# Minibinder mutations against Snodgrassella TsaE

The target is the tRNA threonylcarbamoyladenosine biosynthesis protein TsaE from Snodgrassella.

Target sequence: MPASKIREFFLAGENNTLQLSKRFAQHISSPLIIWLEGDLGAGKTTFTRGLLNALGYNGAVKSPTYNIVETYSFNGFNLNHFDLYRFQSPEEWLDAGLDELITADSINLIEWPQLGGDLAPPADIILNITISSSGRTVQINAVTAHGINILNKIIE

Starting binder: MRRRQLRARIEHIIKKIKDRAQGRPLTPEEEEIIAEIREIAEAAEYETPEELLERLREVARRYPEFRELIEKTIETIEFLAEMMR

The predicted pose of the binder on its target:
Amino acid sequence: MPASKIREFFLAGENNTLQLSKRFAQHISSPLIIWLEGDLGAGKTTFTRGLLNALGYNGAVKSPTYNIVETYSFNGFNLNHFDLYRFQSPEEWLDAGLDELITADSINLIEWPQLGGDLAPPADIILNITISSSGRTVQINAVTAHGINILNKIIE
Amino acid sequence: MRRRQLRARIEHIIKKIKDRAQGRPLTPEEEEIIAEIREIAEAAEYETPEELLERLREVARRYPEFRELIEKTIETIEFLAEMMR
């Protein structure tokens, strides 16, 4: 495994989150696993909506807490938005057939990834969004070579 | 891929076979395949992933009715293993 790379950004408001989403949209490529970490209300779904919007999706975006996954189709790839919040055990990842969504043509955003245990796919990039007194701090931990390449392009 | 992750995915083939039966009694062939797949899953403790996948391919060749289901699982395992490299 290559050494990880970590960067932090302060996001003063929603526009800053949307700008970060646009930078991701410009540089991500399938296959990709992004873990979205942070408490309820931290901004995980706002980031996801910004990313989907920058990729050309203009509909409503909500976390699929009850449905587990929502899939958005684009030219050349699918984006799968997972929310594992309601998992009772990691085995639900297999029981819900989620392995089948992880393909060479998939970009995958996983909220509450820890609830999938070691059955949820490992991250290329971990986004940890923390509420601060005047906005959000996002920590981007790029774990794989693919994740590091994307992060390098984002920070250029 | 860790041995536990590999074992869980191989064992999940058993669940897929049972789900396909939709509550009817399993055929002798289905019981035989399940027993073979369980043996392969248990071997994850001491065989390499490559050895286990080749044994799964042998099962797929012997039981054409289940070949597509088993081969799809092999492809998923191989893809996830590549992502972890």

All structures and effects described here are model predictions, and none has been checked by experiment.

## R to E at position 4

Problem: What does mutating R to E at position 4, in the binder's first helix, do?

Solution: Predicted affinity is lower. R4 forms a salt bridge with D118 in a target loop, whereas E4 puts a negative charge beside that aspartate, probably turning attraction into repulsion. The starting design remains the template, the best design so far.

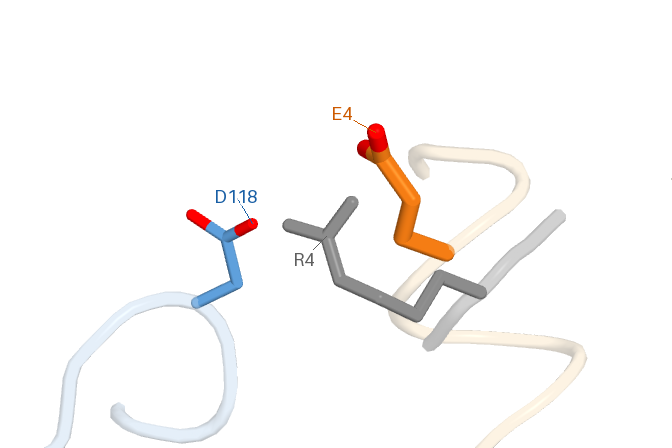
R to E at position 4 near target D118, with the old side chain gray, the new one orange and target residues blue. Each close-up shows one of several predicted models, with close polar atoms joined by dashes; the text counts only contacts that most of the models share.

## Q to N at position 5, R to Q at position 9

Problem: How does a candidate fare with Q to N at position 5 and R to Q at position 9?

Solution: Predicted affinity is much lower, and the model cannot place the binder reliably. In the template's first helix, Q5 hydrogen-bonds to the backbone of target D118. R9 lies against target L94, forms a salt bridge with D99 and hydrogen-bonds to the L119 backbone. Shorter, neutral replacements may miss these partners, though either mutation could be responsible.

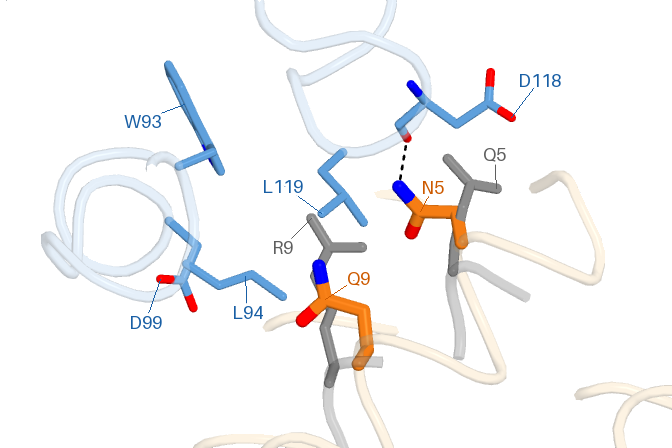
Q to N at position 5 and R to Q at position 9, with target L94, D99, D118 and L119.

## R to M at position 9, K to M at position 72

Problem: What follows from R to M at position 9 together with K to M at position 72?

Solution: The candidate has much lower predicted affinity and no dependable docking. Methionine cannot reproduce R9's salt bridge, and K72, in the fourth helix, normally rests against target E100. Removing two positive charges facing an acidic patch is a plausible cause.

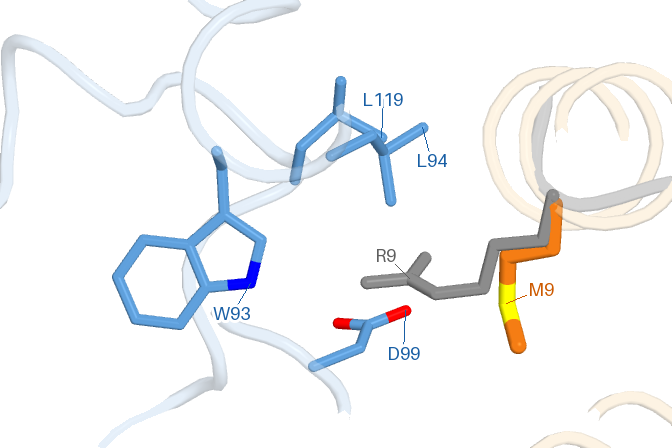
R to M at position 9, overlaid on the template's pose, with target W93, L94, D99 and L119.

## Q to H at position 5

Problem: What happens with Q to H at position 5 alone?

Solution: Predicted affinity is lower, and the binder's placement becomes uncertain. A rigid ring may not reproduce the way glutamine's flexible amide meets target D118.

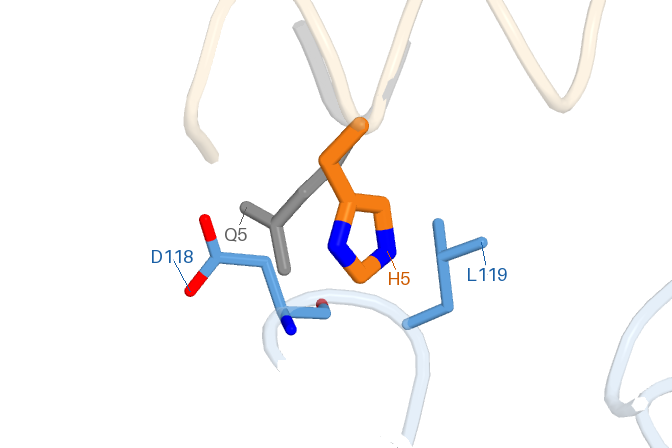
Q to H at position 5, with target D118 and L119.

## A to V at position 8, F to L at position 79

Problem: What is the effect of A to V at position 8 with F to L at position 79?

Solution: Predicted affinity is higher, and this candidate becomes the template. In the first helix, A8 only grazes target L94 and L119, while the larger V8 sits against L119. In the fourth, L79 keeps the phenylalanine's contacts with target P31, I102 and T103 but gives up A104. Binder M83 gains target L32, and binder L80 loosens from I102. Better nonpolar fit may explain the gain, but neither mutation is tested alone.

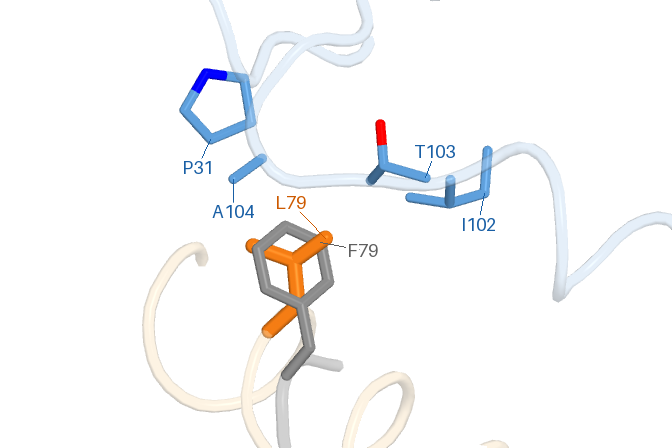
F to L at position 79, with target P31, I102, T103 and A104.

## L to Y at position 79, R to W at position 85

Problem: How do L to Y at position 79 and R to W at position 85 affect the template?

Solution: The pair gives lower predicted affinity. Y79 keeps target P31 and I102 but loses T103, perhaps fitting less neatly than leucine. At the binder's end, R85 brushes target M1 and A145, whereas W85 finds no lasting partner. Binder M83 also trades target P31 and L32 for P122.

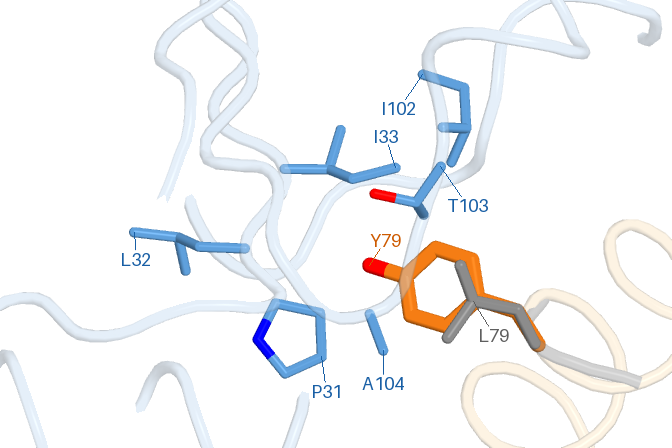
L to Y at position 79, with target P31, I102 and T103.

## K to Y at position 72, M to Y at position 84

Problem: What comes of K to Y at position 72 and M to Y at position 84?

Solution: Predicted affinity is lower. Binder K72's faint contact with target E100 disappears with tyrosine. Y84, in the fourth helix, meets target P122 as methionine does, while binder M83 loses target L32. Neither ring finds a new partner.

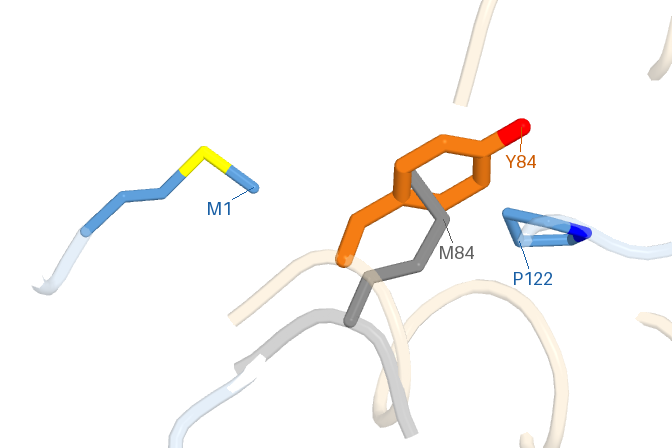
M to Y at position 84, with target M1 and P122.

## K to H at position 15, M to E at position 84

Problem: How does the binder respond to K to H at position 15 and M to E at position 84?

Solution: Its predicted affinity is much lower, with no trustworthy bound arrangement. The template's K15, in the first helix, forms a salt bridge with target D95, which a mostly neutral histidine is unlikely to keep. Glutamate also brings charge to a nonpolar contact with target P122. Either could matter.

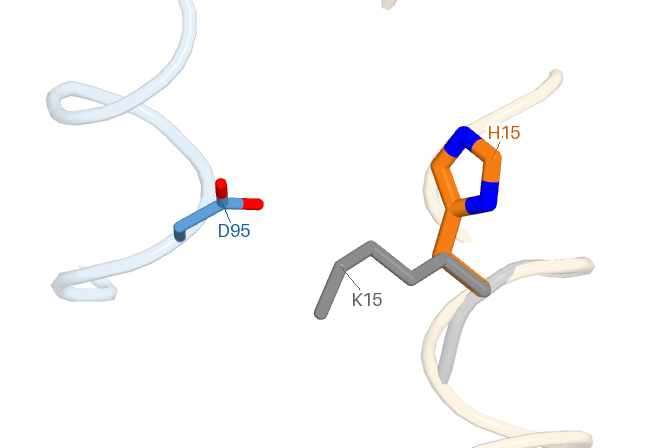
K to H at position 15, overlaid on the template's pose, with target D95.

## K to R at position 15, K to Y at position 72

Problem: What results from K to R at position 15 with K to Y at position 72?

Solution: Predicted affinity comes out lower. R15 preserves the salt bridge with target D95, and here Y72 lies against target E100 and hydrogen-bonds to its backbone. These contacts do not explain the decline, although losing K72's charge near an acidic surface might.

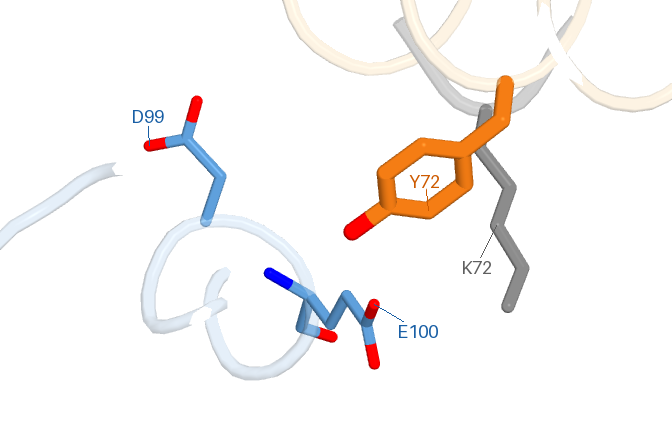
K to Y at position 72, with target D99 and E100.

## M to L at position 84

Problem: What does M to L at position 84 do by itself?

Solution: Predicted affinity is essentially unchanged, so the template keeps methionine. Both side chains are nonpolar, similar in size and in contact with target P122.

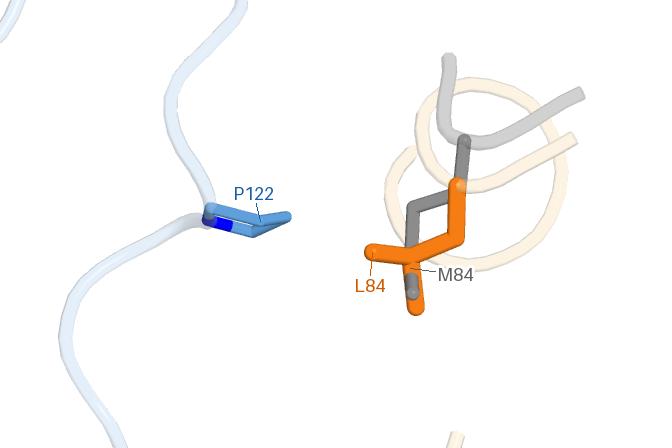
M to L at position 84, with target P122.

## L to F at position 80

Problem: How does L to F at position 80, in the fourth helix, fare?

Solution: This mutation gives higher predicted affinity and joins the template. L80 scarcely reaches target I102, P121 and P122, whereas F80 settles against them. The broad ring probably fills space that leucine leaves open on this nonpolar patch of loops.

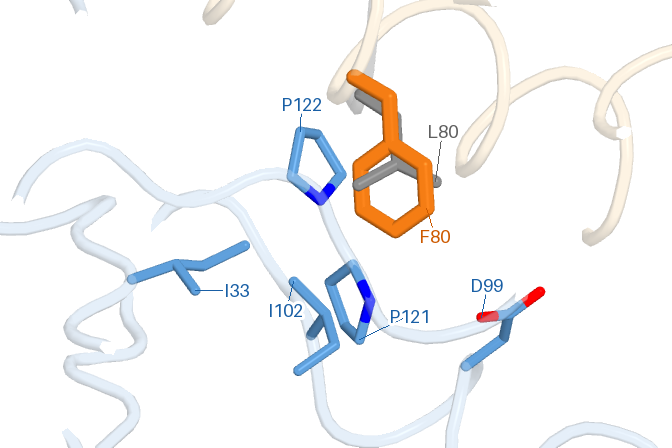
L to F at position 80, with target I102, P121 and P122.

## A to M at position 81, M to L at position 84

Problem: What changes with A to M at position 81 and M to L at position 84?

Solution: Predicted affinity is higher, and both mutations are carried forward. Position 81, in the fourth helix, makes no consistent target contact before or after. L84 keeps target P122 but drops methionine's contact with M1, and binder M83 shifts from target P31 and L32 to P122. The contacts offer no clear explanation. Leucine's earlier neutral result hints at a role for M81, but that template lacked F80.

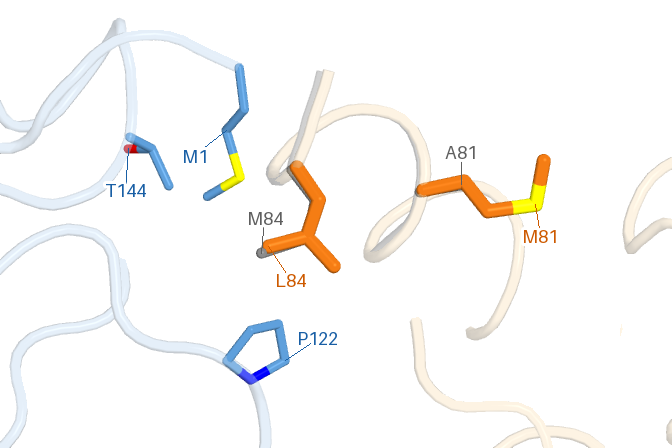
A to M at position 81 and M to L at position 84, with target M1, P122 and T144.

## R to I at position 9, M to Y at position 83

Problem: Where do R to I at position 9 and M to Y at position 83 leave the binder?

Solution: Predicted affinity is much lower, and the docking is unresolved. Isoleucine cannot make R9's polar bonds to target D99 and L119. Tyrosine may also be too bulky where binder M83 fits against target P122 and the strand residue I33.

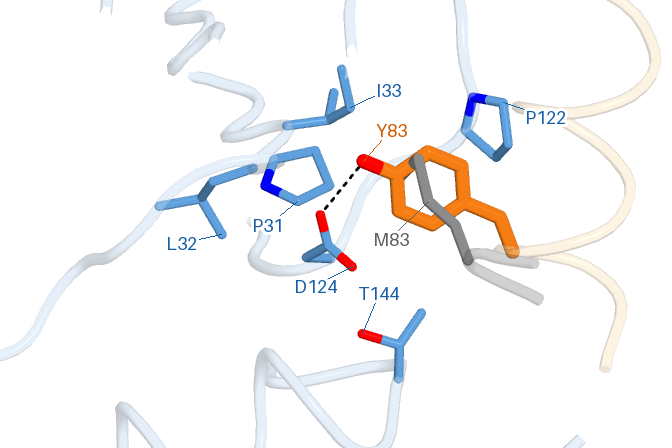
M to Y at position 83, with target P31, L32, I33 and P122.

## I to L at position 37, L to R at position 79

Problem: What is the outcome of I to L at position 37 and L to R at position 79?

Solution: The candidate shows much lower predicted affinity. Neither residue at position 37, in the second helix, engages the target consistently. R79 hydrogen-bonds to the backbone of target D99 and I102 and still touches T103, but loses P31. Despite gains elsewhere, including K15's salt bridge with target D95, binder H12 loses its hydrogen bond to target L94 and binder M83 leaves P122. A long, charged side chain may unsettle this largely nonpolar site.

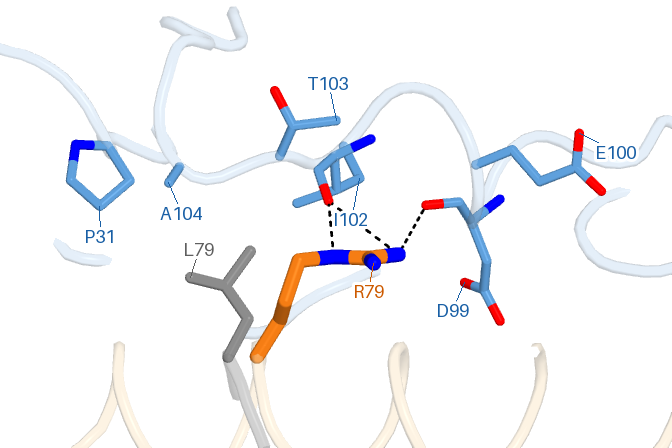
L to R at position 79, with target P31, D99, I102 and T103.

## Q to R at position 5

Problem: What does Q to R at position 5 bring?

Solution: Predicted affinity is lower. Like glutamine, R5 rests against target D118 and hydrogen-bonds to its backbone, and binder H12 adds a hydrogen bond to target D95. The contacts leave the decline unexplained.

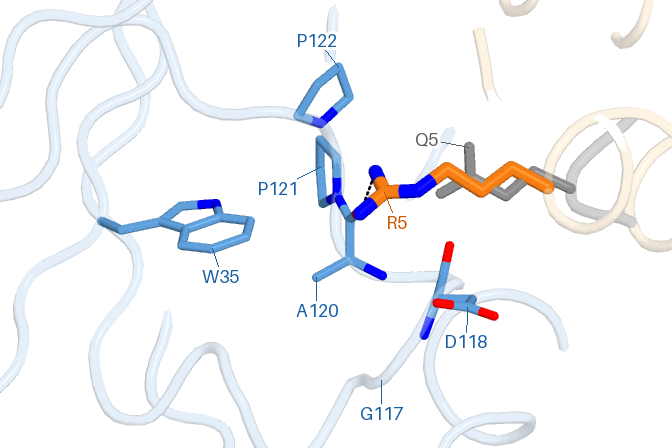
Q to R at position 5, with target D118, A120 and P121.

## R to K at position 4, T to N at position 76

Problem: How do R to K at position 4 and T to N at position 76 perform?

Solution: Together they give much lower predicted affinity. K4 keeps the positive charge but loses the salt bridge with target D118, perhaps for lack of reach. In the fourth helix, N76 retains threonine's contact with target D99 and adds a hydrogen bond to its backbone. Binder F80 also meets D99, while M83 loses target P122. The missing salt bridge is a likely, though unisolated, cause.

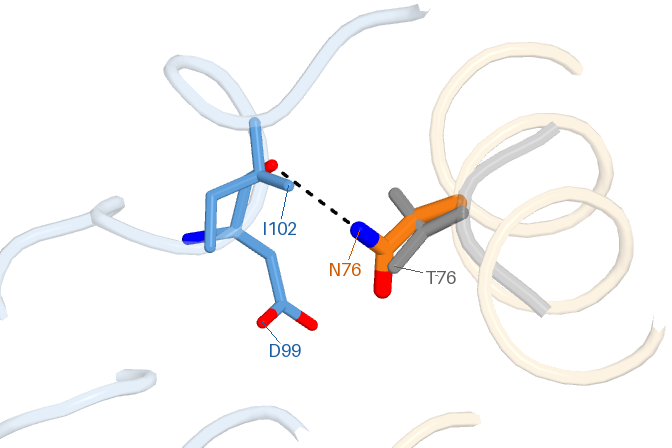
T to N at position 76, with target D99 and I102.

## The resulting design

The best design carries A to V at position 8, F to L at position 79, L to F at position 80, A to M at position 81 and M to L at position 84. Its predicted affinity is much higher than the starting binder's, and its interface is modelled with confidence.

Final binder: MRRRQLRVRIEHIIKKIKDRAQGRPLTPEEEEIIAEIREIAEAAEYETPEELLERLREVARRYPEFRELIEKTIETIELFMEMLR

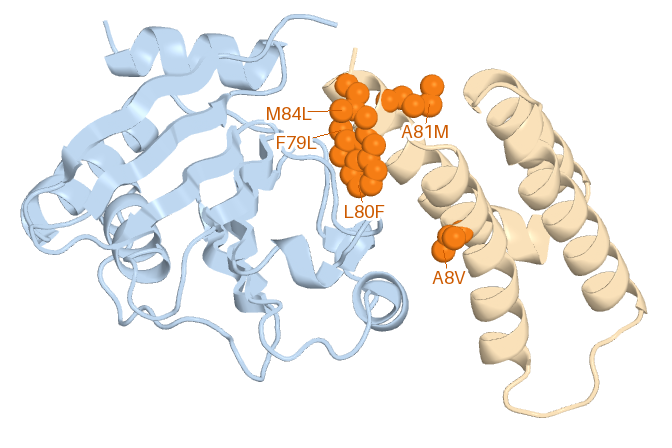
The final complex, with the target pale blue, the binder pale orange and side chains that differ from the start as orange spheres.

## What the predictions favor

In the binder's first helix, the predictions favor positive charges facing target acids: R4 for D118, R9 for D99 and K16 for E100. Binder Q5 and H12 hydrogen-bond to the backbone of target D118 and L94, respectively, and the small, nonpolar V8 covers target L119.

In the fourth helix, binder T76 meets target D99, and beyond it nonpolar side chains are favored. L79 suits target P31, I102 and T103, while aromatic F80 suits target I102, P121 and P122. Binder M83 and L84 complete the cover of P122, with M83 also reaching target I33.

The predictions argue against an acid at position 4 and against replacing Q5 with histidine or arginine. With less certainty, because the mutations come in pairs, they discourage replacing R9, K15 or K72, using lysine at 4, placing charge at 79 or 84, and putting tyrosine at 79, 83 or 84. An added hydrogen bond is no guarantee of higher predicted affinity.